# Reshaping an antibody against an HPF/RaiA family protein

The target is a bacterial ribosome-associated protein of the HPF/RaiA family: MQSPLQVDFHGLDPSPAVSYRIERGISHLEKLFPRIIDARVVVEKSHRHQRKGMPYRVRIELNVPGERLVVGREPGLDPAHADVYVAIRDAFAAMERILQDYSRKMRGKVKAHASPVAVGEIARLFPYEGYGFLLTDDQREVYFDANAVLNGNFDHLEVGVRVKFCEELGEKGPQASTVYA

The starting binder is an antibody Fv: VH: DVQLQESGPSLVKPSQTLSLTCSVTGDSITDGPVSWIRKFPGNRLEYMGYVFFHGLTSYNPSLKSRISITRDTSKNQYYLDLNSVTTEDTATYYCANFFLQYWGQGTLVTVSA VL: DIVLTQSPATLSVTPGNSVSLSCRASQSVNKDLHWYQQKSHESPRLLIKAASTLASGIPSRFSGSGSGTDFTLSINSVETEDFGMYFCQQSKTDHSTFGGGTKLEIK

The predicted pose of the binder on its target:
């Protein structure tokens, strides 16, 4: 991952033991899928009820090429999640399954031509026409369409901004399949 | 086995930034955070903070306005920056692994005009 | 902050005798309390982890007990190599803290 891991605690104090388990979970996911861009984990304990044994919620958000993957959007009803470590284990198991499905989808989509993530600088933009060009560190220009920019952020790009991208071979030569803005 | 070694200046002037490097070698470099601990004259130990391999940090609240703990995973190096030092920051500084089983040798930093 | 209070501050003992060192936490740390030895000019050495688990390579004359707020380090039949400083440390919270130490010295 290129960005620092983010861990947020809501309704409980930060704990190095909990943070360690989360860090190990992220390391495990990275071994299975090295192209994780960044991650955020939220550990939450509700204080709305005074009953003991209220479950923890663990939300995991991963940015991966072309998609944002999320588990734990809603509090669960599993009473085993009164143990925060059980809640963490189950959230990471659920994310692993989602990543495996994502990985199968990506392998079917990009077989022999998957490129590593690269860095380039926005060299030219054509906002009216909806495309632009990246300049790589080795001085190659790489075409990208507005549709290749994640989250519809093409209109926020400026010449001179450095971005991450995935390169593929297009009909007219090299192009960016994904631009992370 | 994990080996840690602190390096940096032994003398720093008041109001400057104290900067130390922890170099880590061994088989299990990614097993957890690297911690910084200091020992004052009079044998008092203070936990300063940690950084995980993925960049997650935690800082001692009394130092939070002055401390930065960072890492360069390609070099297996971890860094401590402590801003605006005073003579009260004179101590022996240690880096250690997450479980505090492996400690560096320590480096004495004196803050003096 | 979780304050760890160690007592006594200094403990004089004749080699061959047994001693107990106390660490009291200002609030429960469950079993997330660890014991360290530090001799002059050396780095701290982990003795006991998680209140009662002997660290690798540590002689069996060392033992730990307790949970919650009251913890004890015991040294059965103190040897001359055991003199030095002893610290407890809690790791329950992100703001880990150390006790003030007990100096074990020859009587």

The site covers the target's N-terminal segment and the helix running from Pro16 past Glu30. Binder residues are marked HC (heavy chain) or LC (light chain), numbered sequentially along each chain; unmarked residues are the target's. Structures and effects on binding all come from computation, not measurement.

## Round 1: HC Tyr50Arg

Q: HC Tyr50, in CDR-H2, grazes Pro16 and Ser19. What does arginine do here?

A: The modelled interface deteriorates sharply, and no reliable pose emerges. Such faint contacts hardly explain the loss; the tyrosine may support its own loop.

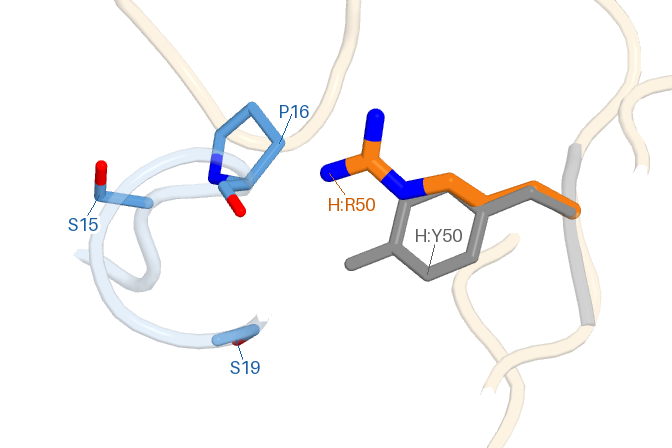
HC Tyr50Arg near Ser15, Pro16 and Ser19, with the old side chain gray, the new orange and target residues blue. Dashes in these pictures mark polar contacts in a single prediction; the text counts only contacts that most of the models share.

## Round 2: HC Phe52Tyr

Q: HC Phe52 rests against Ser19, Tyr20 and Glu23. What follows from adding a hydroxyl?

A: Predicted affinity falls. The antibody docks differently, with the tyrosine against Phe133 and Tyr143 and hydrogen-bonded to Pro174's backbone. The original helix surface may fit phenylalanine closely.

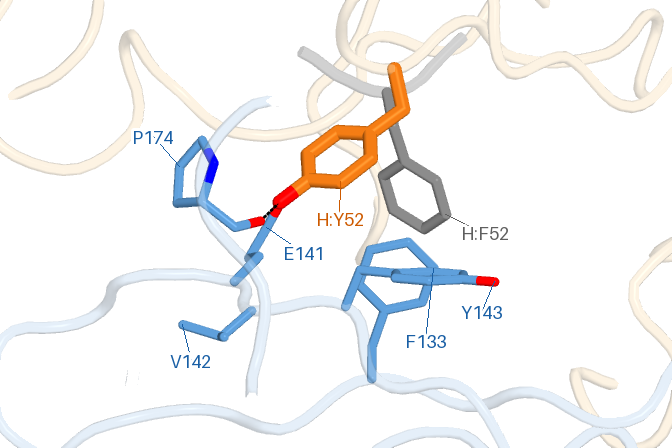
HC Phe52Tyr with Phe133, Tyr143 and Pro174.

## Round 3: HC Tyr50Ser and Phe52Asn

Q: Both rings face the helix, HC Tyr50 loosely and HC Phe52 closely. How do small polar replacements fare?

A: Predicted affinity falls steeply, leaving no dependable pose. Lost aromatic packing is a plausible cause, though the two effects cannot be separated.

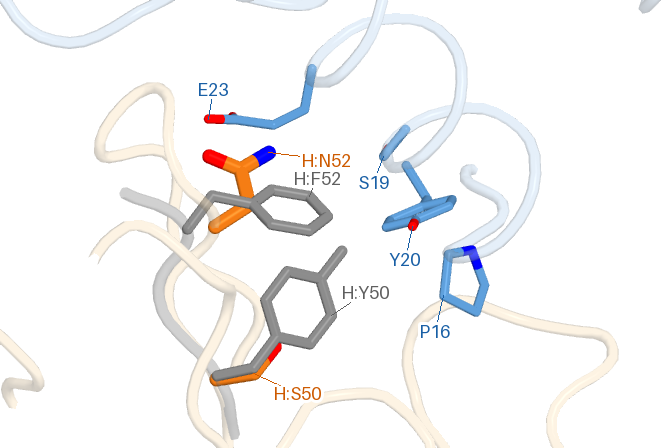
HC Tyr50Ser and Phe52Asn with Pro16, Ser19, Tyr20 and Glu23.

## Round 4: LC Asp94Tyr

Q: LC Asp94, in CDR-L3, lies against Pro14. What happens with tyrosine?

A: The modelled interface deteriorates badly, and the antibody's placement becomes uncertain. Rings often pack well on proline, but this one may lack room.

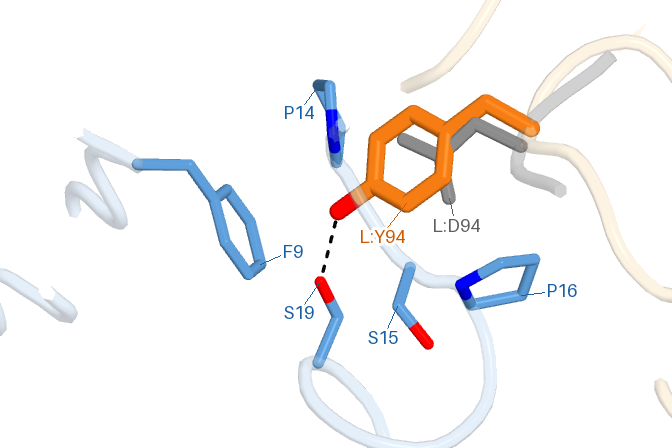
LC Asp94Tyr near Phe9, Pro14 and Pro16.

## Round 5: HC Asp31Gln and Phe98Met

Q: HC Asp31, in CDR-H1, brushes Arg24, while HC Phe98, in CDR-H3, covers Pro16 and Tyr20. What do glutamine and methionine change?

A: Predicted affinity holds about level, so the starting antibody remains the working design. Glutamine skims Glu23 and Arg24, methionine keeps both packing partners, and LC Asp94 gains a backbone hydrogen bond with Pro14. HC position 98 apparently needs no ring.

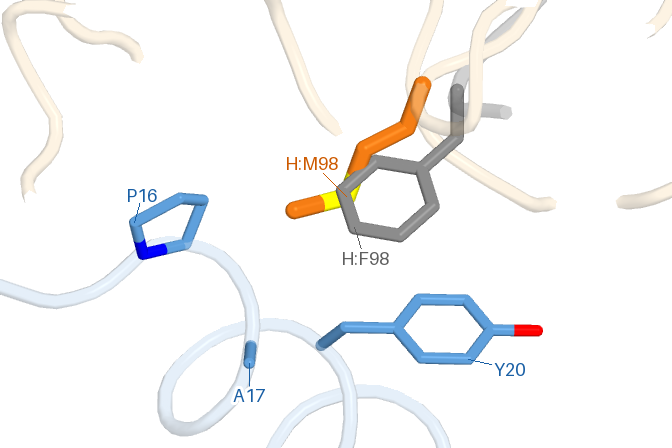
HC Phe98Met with Pro16, Ala17 and Tyr20.

## Round 6: HC Thr30Ser and Tyr50Phe

Q: HC Thr30 has no lasting target contact, and HC Tyr50 only skims Pro16 and Ser19. What if they shed a methyl and a hydroxyl, respectively?

A: A large fall in predicted affinity follows, with no trustworthy pose. The contacts offer no explanation, and either substitution could be responsible.

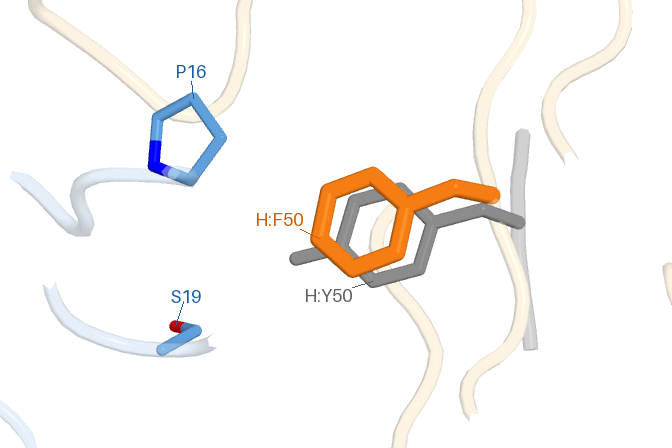
HC Tyr50Phe beside Pro16 and Ser19.

## Round 7: HC Asp31Tyr and Phe52Val

Q: HC Asp31 just reaches Arg24, and HC Phe52 lies on Ser19, Tyr20 and Glu23. How do tyrosine and valine compare?

A: Predicted affinity is essentially unchanged, and the pair is not kept. The pose differs, however: tyrosine meets Pro174, and valine meets Phe133 and Tyr143. As in round 2, replacing HC Phe52 accompanies relocation, suggesting that it anchors the original site.

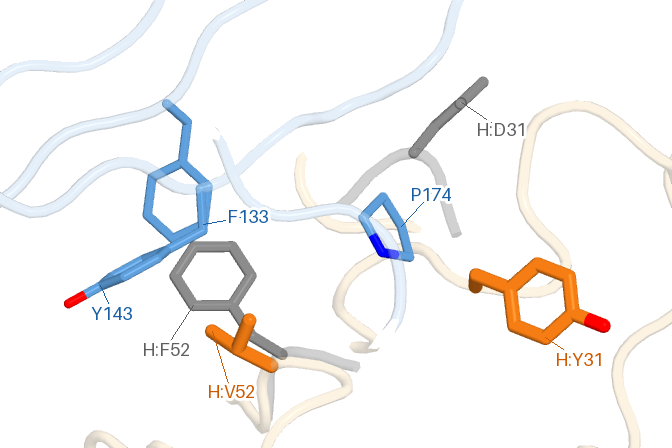
HC Asp31Tyr and Phe52Val with Phe133, Tyr143 and Pro174.

## Round 8: HC Asp31Gly and His54Leu

Q: HC Asp31 brushes Arg24. HC His54, in CDR-H2, contacts Met1, Leu5, Glu23, Ile26 and Ser27, with side-chain hydrogen bonds to Glu23 and Glu30. What do glycine and leucine bring?

A: The modelled interface improves, and this becomes the working design. Leucine gives up Ser27 and the side-chain bonds but retains the other packing and its backbone bonds to Leu5 and Glu23. Glycine makes no stable contact, while LC Asp94 gains a backbone bond with Pro14. Leucine probably suits nonpolar Leu5 and Ile26, though glycine may contribute.

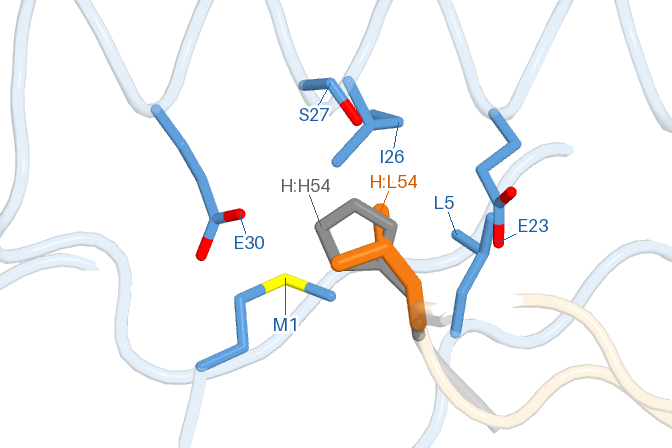
HC His54Leu among Met1, Leu5, Glu23, Ile26, Ser27 and Glu30.

## Round 9: HC Tyr50Asn

Q: HC Tyr50 sits just within reach of Pro16 and Ser19. What is the effect of asparagine?

A: Predicted affinity falls heavily, and no convincing pose remains. Every variant replacing this tyrosine has fared similarly, hinting at a structural role beyond its sparse contacts.

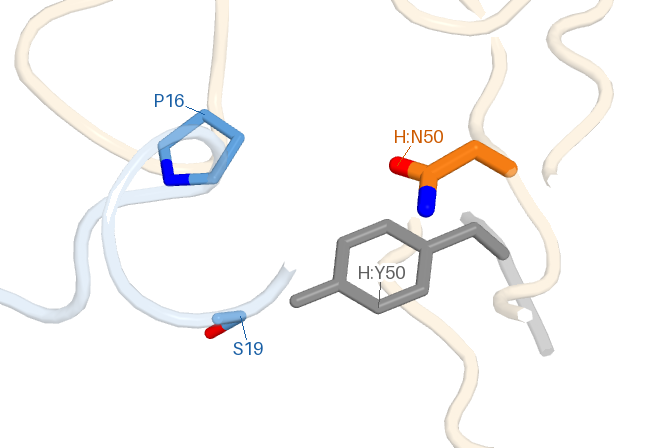
HC Tyr50Asn beside Pro16 and Ser19.

## Round 10: HC Phe98Leu

Q: HC Phe98 presses on Pro16 and Tyr20. How does leucine perform?

A: Predicted affinity rises, and the substitution joins the working design. Leucine keeps both partners, while HC Phe99 newly reaches Ala17 and LC Thr93 reaches Asp13. Its compact, branched shape may let neighbouring residues settle closer.

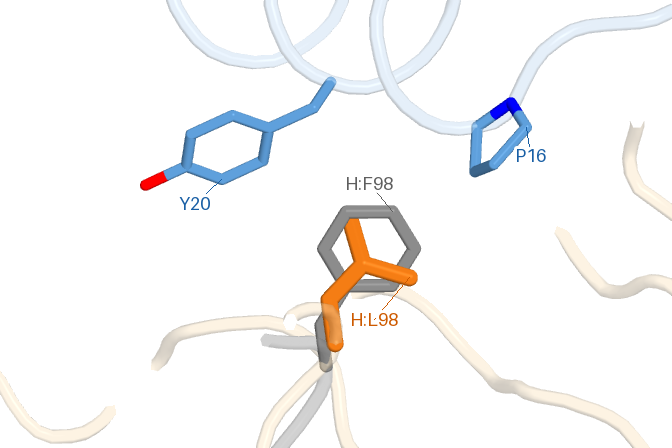
HC Phe98Leu with Pro16 and Tyr20.

## Round 11: HC Gly55Leu and Leu56Gln

Q: In CDR-H2, HC Gly55 grazes Pro4 and Glu23, and HC Leu56 leans on Val7. What results from leucine and glutamine?

A: The modelled interface deteriorates severely, without a credible pose. The turn may need glycine's flexibility, or Val7 may need a nonpolar partner.

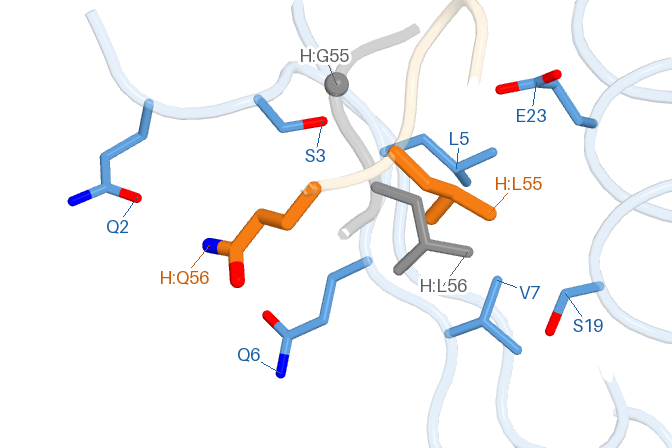
HC Gly55Leu and Leu56Gln near Leu5, Val7 and Glu23.

## Round 12: HC Pro33Phe and Leu56Met

Q: HC Pro33, in CDR-H1, touches Tyr20, and HC Leu56 touches Val7. How do phenylalanine and methionine fare?

A: Predicted affinity drops far below the working design's, and docking is unresolved. Both replacements are nonpolar, so altered shape or lost proline rigidity may be responsible.

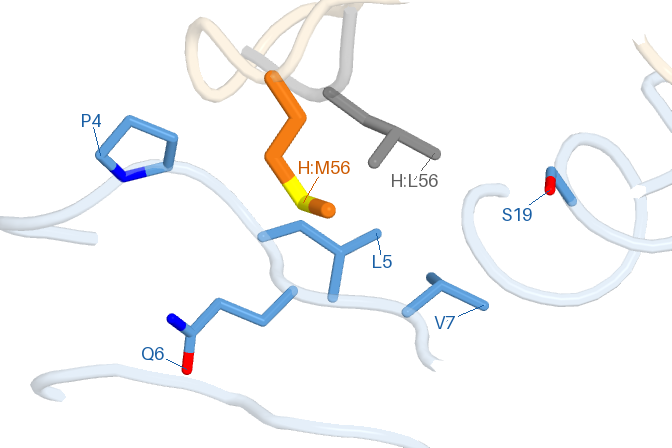
HC Leu56Met near Leu5, Val7 and Ser19.

## Round 13: HC Phe53His and Leu100Gln

Q: HC Phe53, in CDR-H2, bonds to Glu23 through its backbone; HC Leu100, in CDR-H3, has no persistent contact. What do histidine and glutamine do?

A: The modelled interface improves, and both enter the working design. Histidine preserves the backbone bond, and glutamine stays clear of the target. HC Phe99 gains Pro16 as HC Leu98 loses it; HC Pro33 leaves Tyr20, and HC Leu54 leaves Met1. These shifts do not clearly explain the gain, though polar side chains may suit exposed positions.

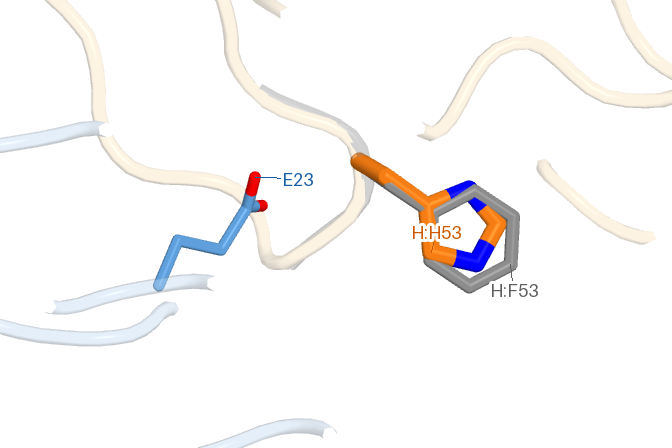
HC Phe53His beside Glu23.

## Round 14: HC Gly32Tyr

Q: HC Gly32, in CDR-H1, lightly touches Tyr20. What does adding a ring do?

A: Predicted affinity falls. The tyrosine does pack against Tyr20, and HC Leu54 regains Met1, but strain in a loop suited to glycine may outweigh these contacts.

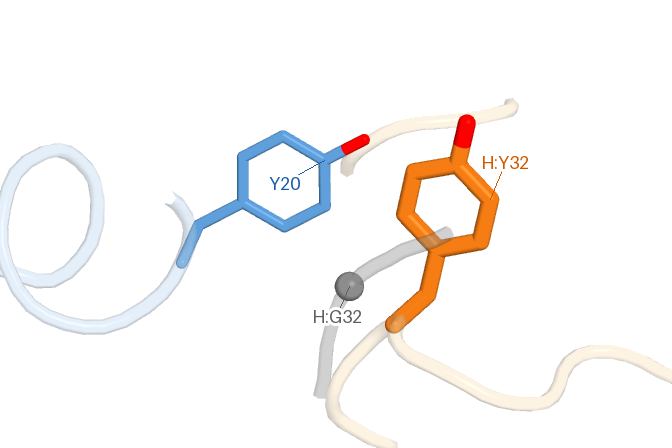
HC Gly32Tyr beside Tyr20.

## Round 15: HC Gly31Ala and Leu54Phe

Q: HC Gly31 skims Tyr20, while HC Leu54 nestles against Leu5, Glu23 and Ile26. What happens when both grow?

A: The modelled interface deteriorates greatly, and the pose shifts. Alanine meets Tyr20 and phenylalanine reaches Val7, but the latter loses Ile26 and both backbone bonds. Despite new helix contacts elsewhere, HC His53 loses its Glu23 bond, HC Leu56 leaves Val7, and LC Thr93 leaves Asp13. The ring is probably too large, although alanine may share responsibility.

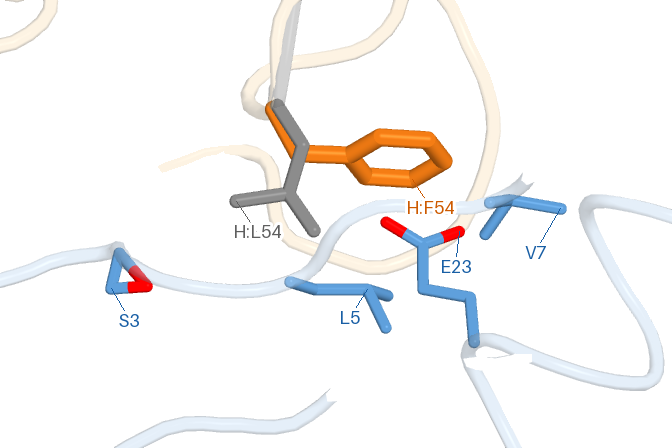
HC Leu54Phe with Ser3, Leu5, Val7 and Glu23.

## What this target wants

The best design comes from round 13 and carries HC Asp31Gly, Phe53His, His54Leu, Phe98Leu and Leu100Gln. Its interface is confidently modelled, with predicted affinity far above the start's.

Its sequence is: VH: DVQLQESGPSLVKPSQTLSLTCSVTGDSITGGPVSWIRKFPGNRLEYMGYVFHLGLTSYNPSLKSRISITRDTSKNQYYLDLNSVTTEDTATYYCANLFQQYWGQGTLVTVSA VL: DIVLTQSPATLSVTPGNSVSLSCRASQSVNKDLHWYQQKSHESPRLLIKAASTLASGIPSRFSGSGSGTDFTLSINSVETEDFGMYFCQQSKTDHSTFGGGTKLEIK

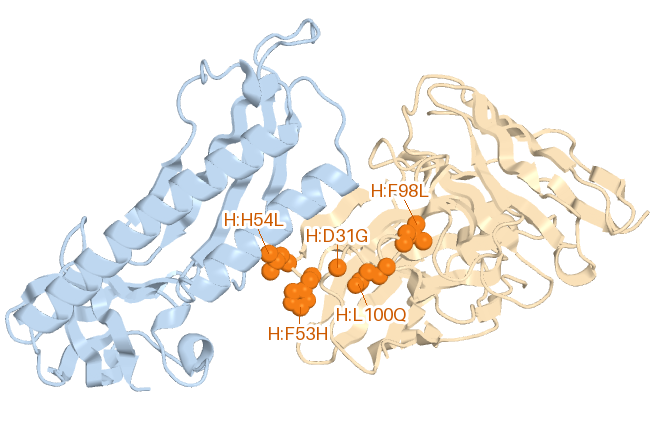
The final complex, with the target pale blue, the binder pale orange and the substituted side chains as orange spheres.

The predictions favor aromatic cover for the helix: HC Phe52 on Ser19, Tyr20 and Glu23, and HC Phe99 on Pro16 and Tyr20, beside leucine at HC 98. They also favor medium-sized nonpolar side chains toward the N-terminal segment, with HC Leu54 between Leu5 and Ile26 and HC Leu56 on Val7.

The binder's backbone supplies the hydrogen bonds, from HC Thr30 to Arg24, HC His53 to Glu23, HC Leu54 to Leu5 and Glu23, and LC Asp94 to Pro14. LC Thr93 adds packing on Asp13.

The models argue against replacing HC Tyr50 or Phe52, and against large rings at HC 32 or LC 94. On weaker evidence from paired substitutions, they also discourage extra bulk at HC 33, 54 and 55.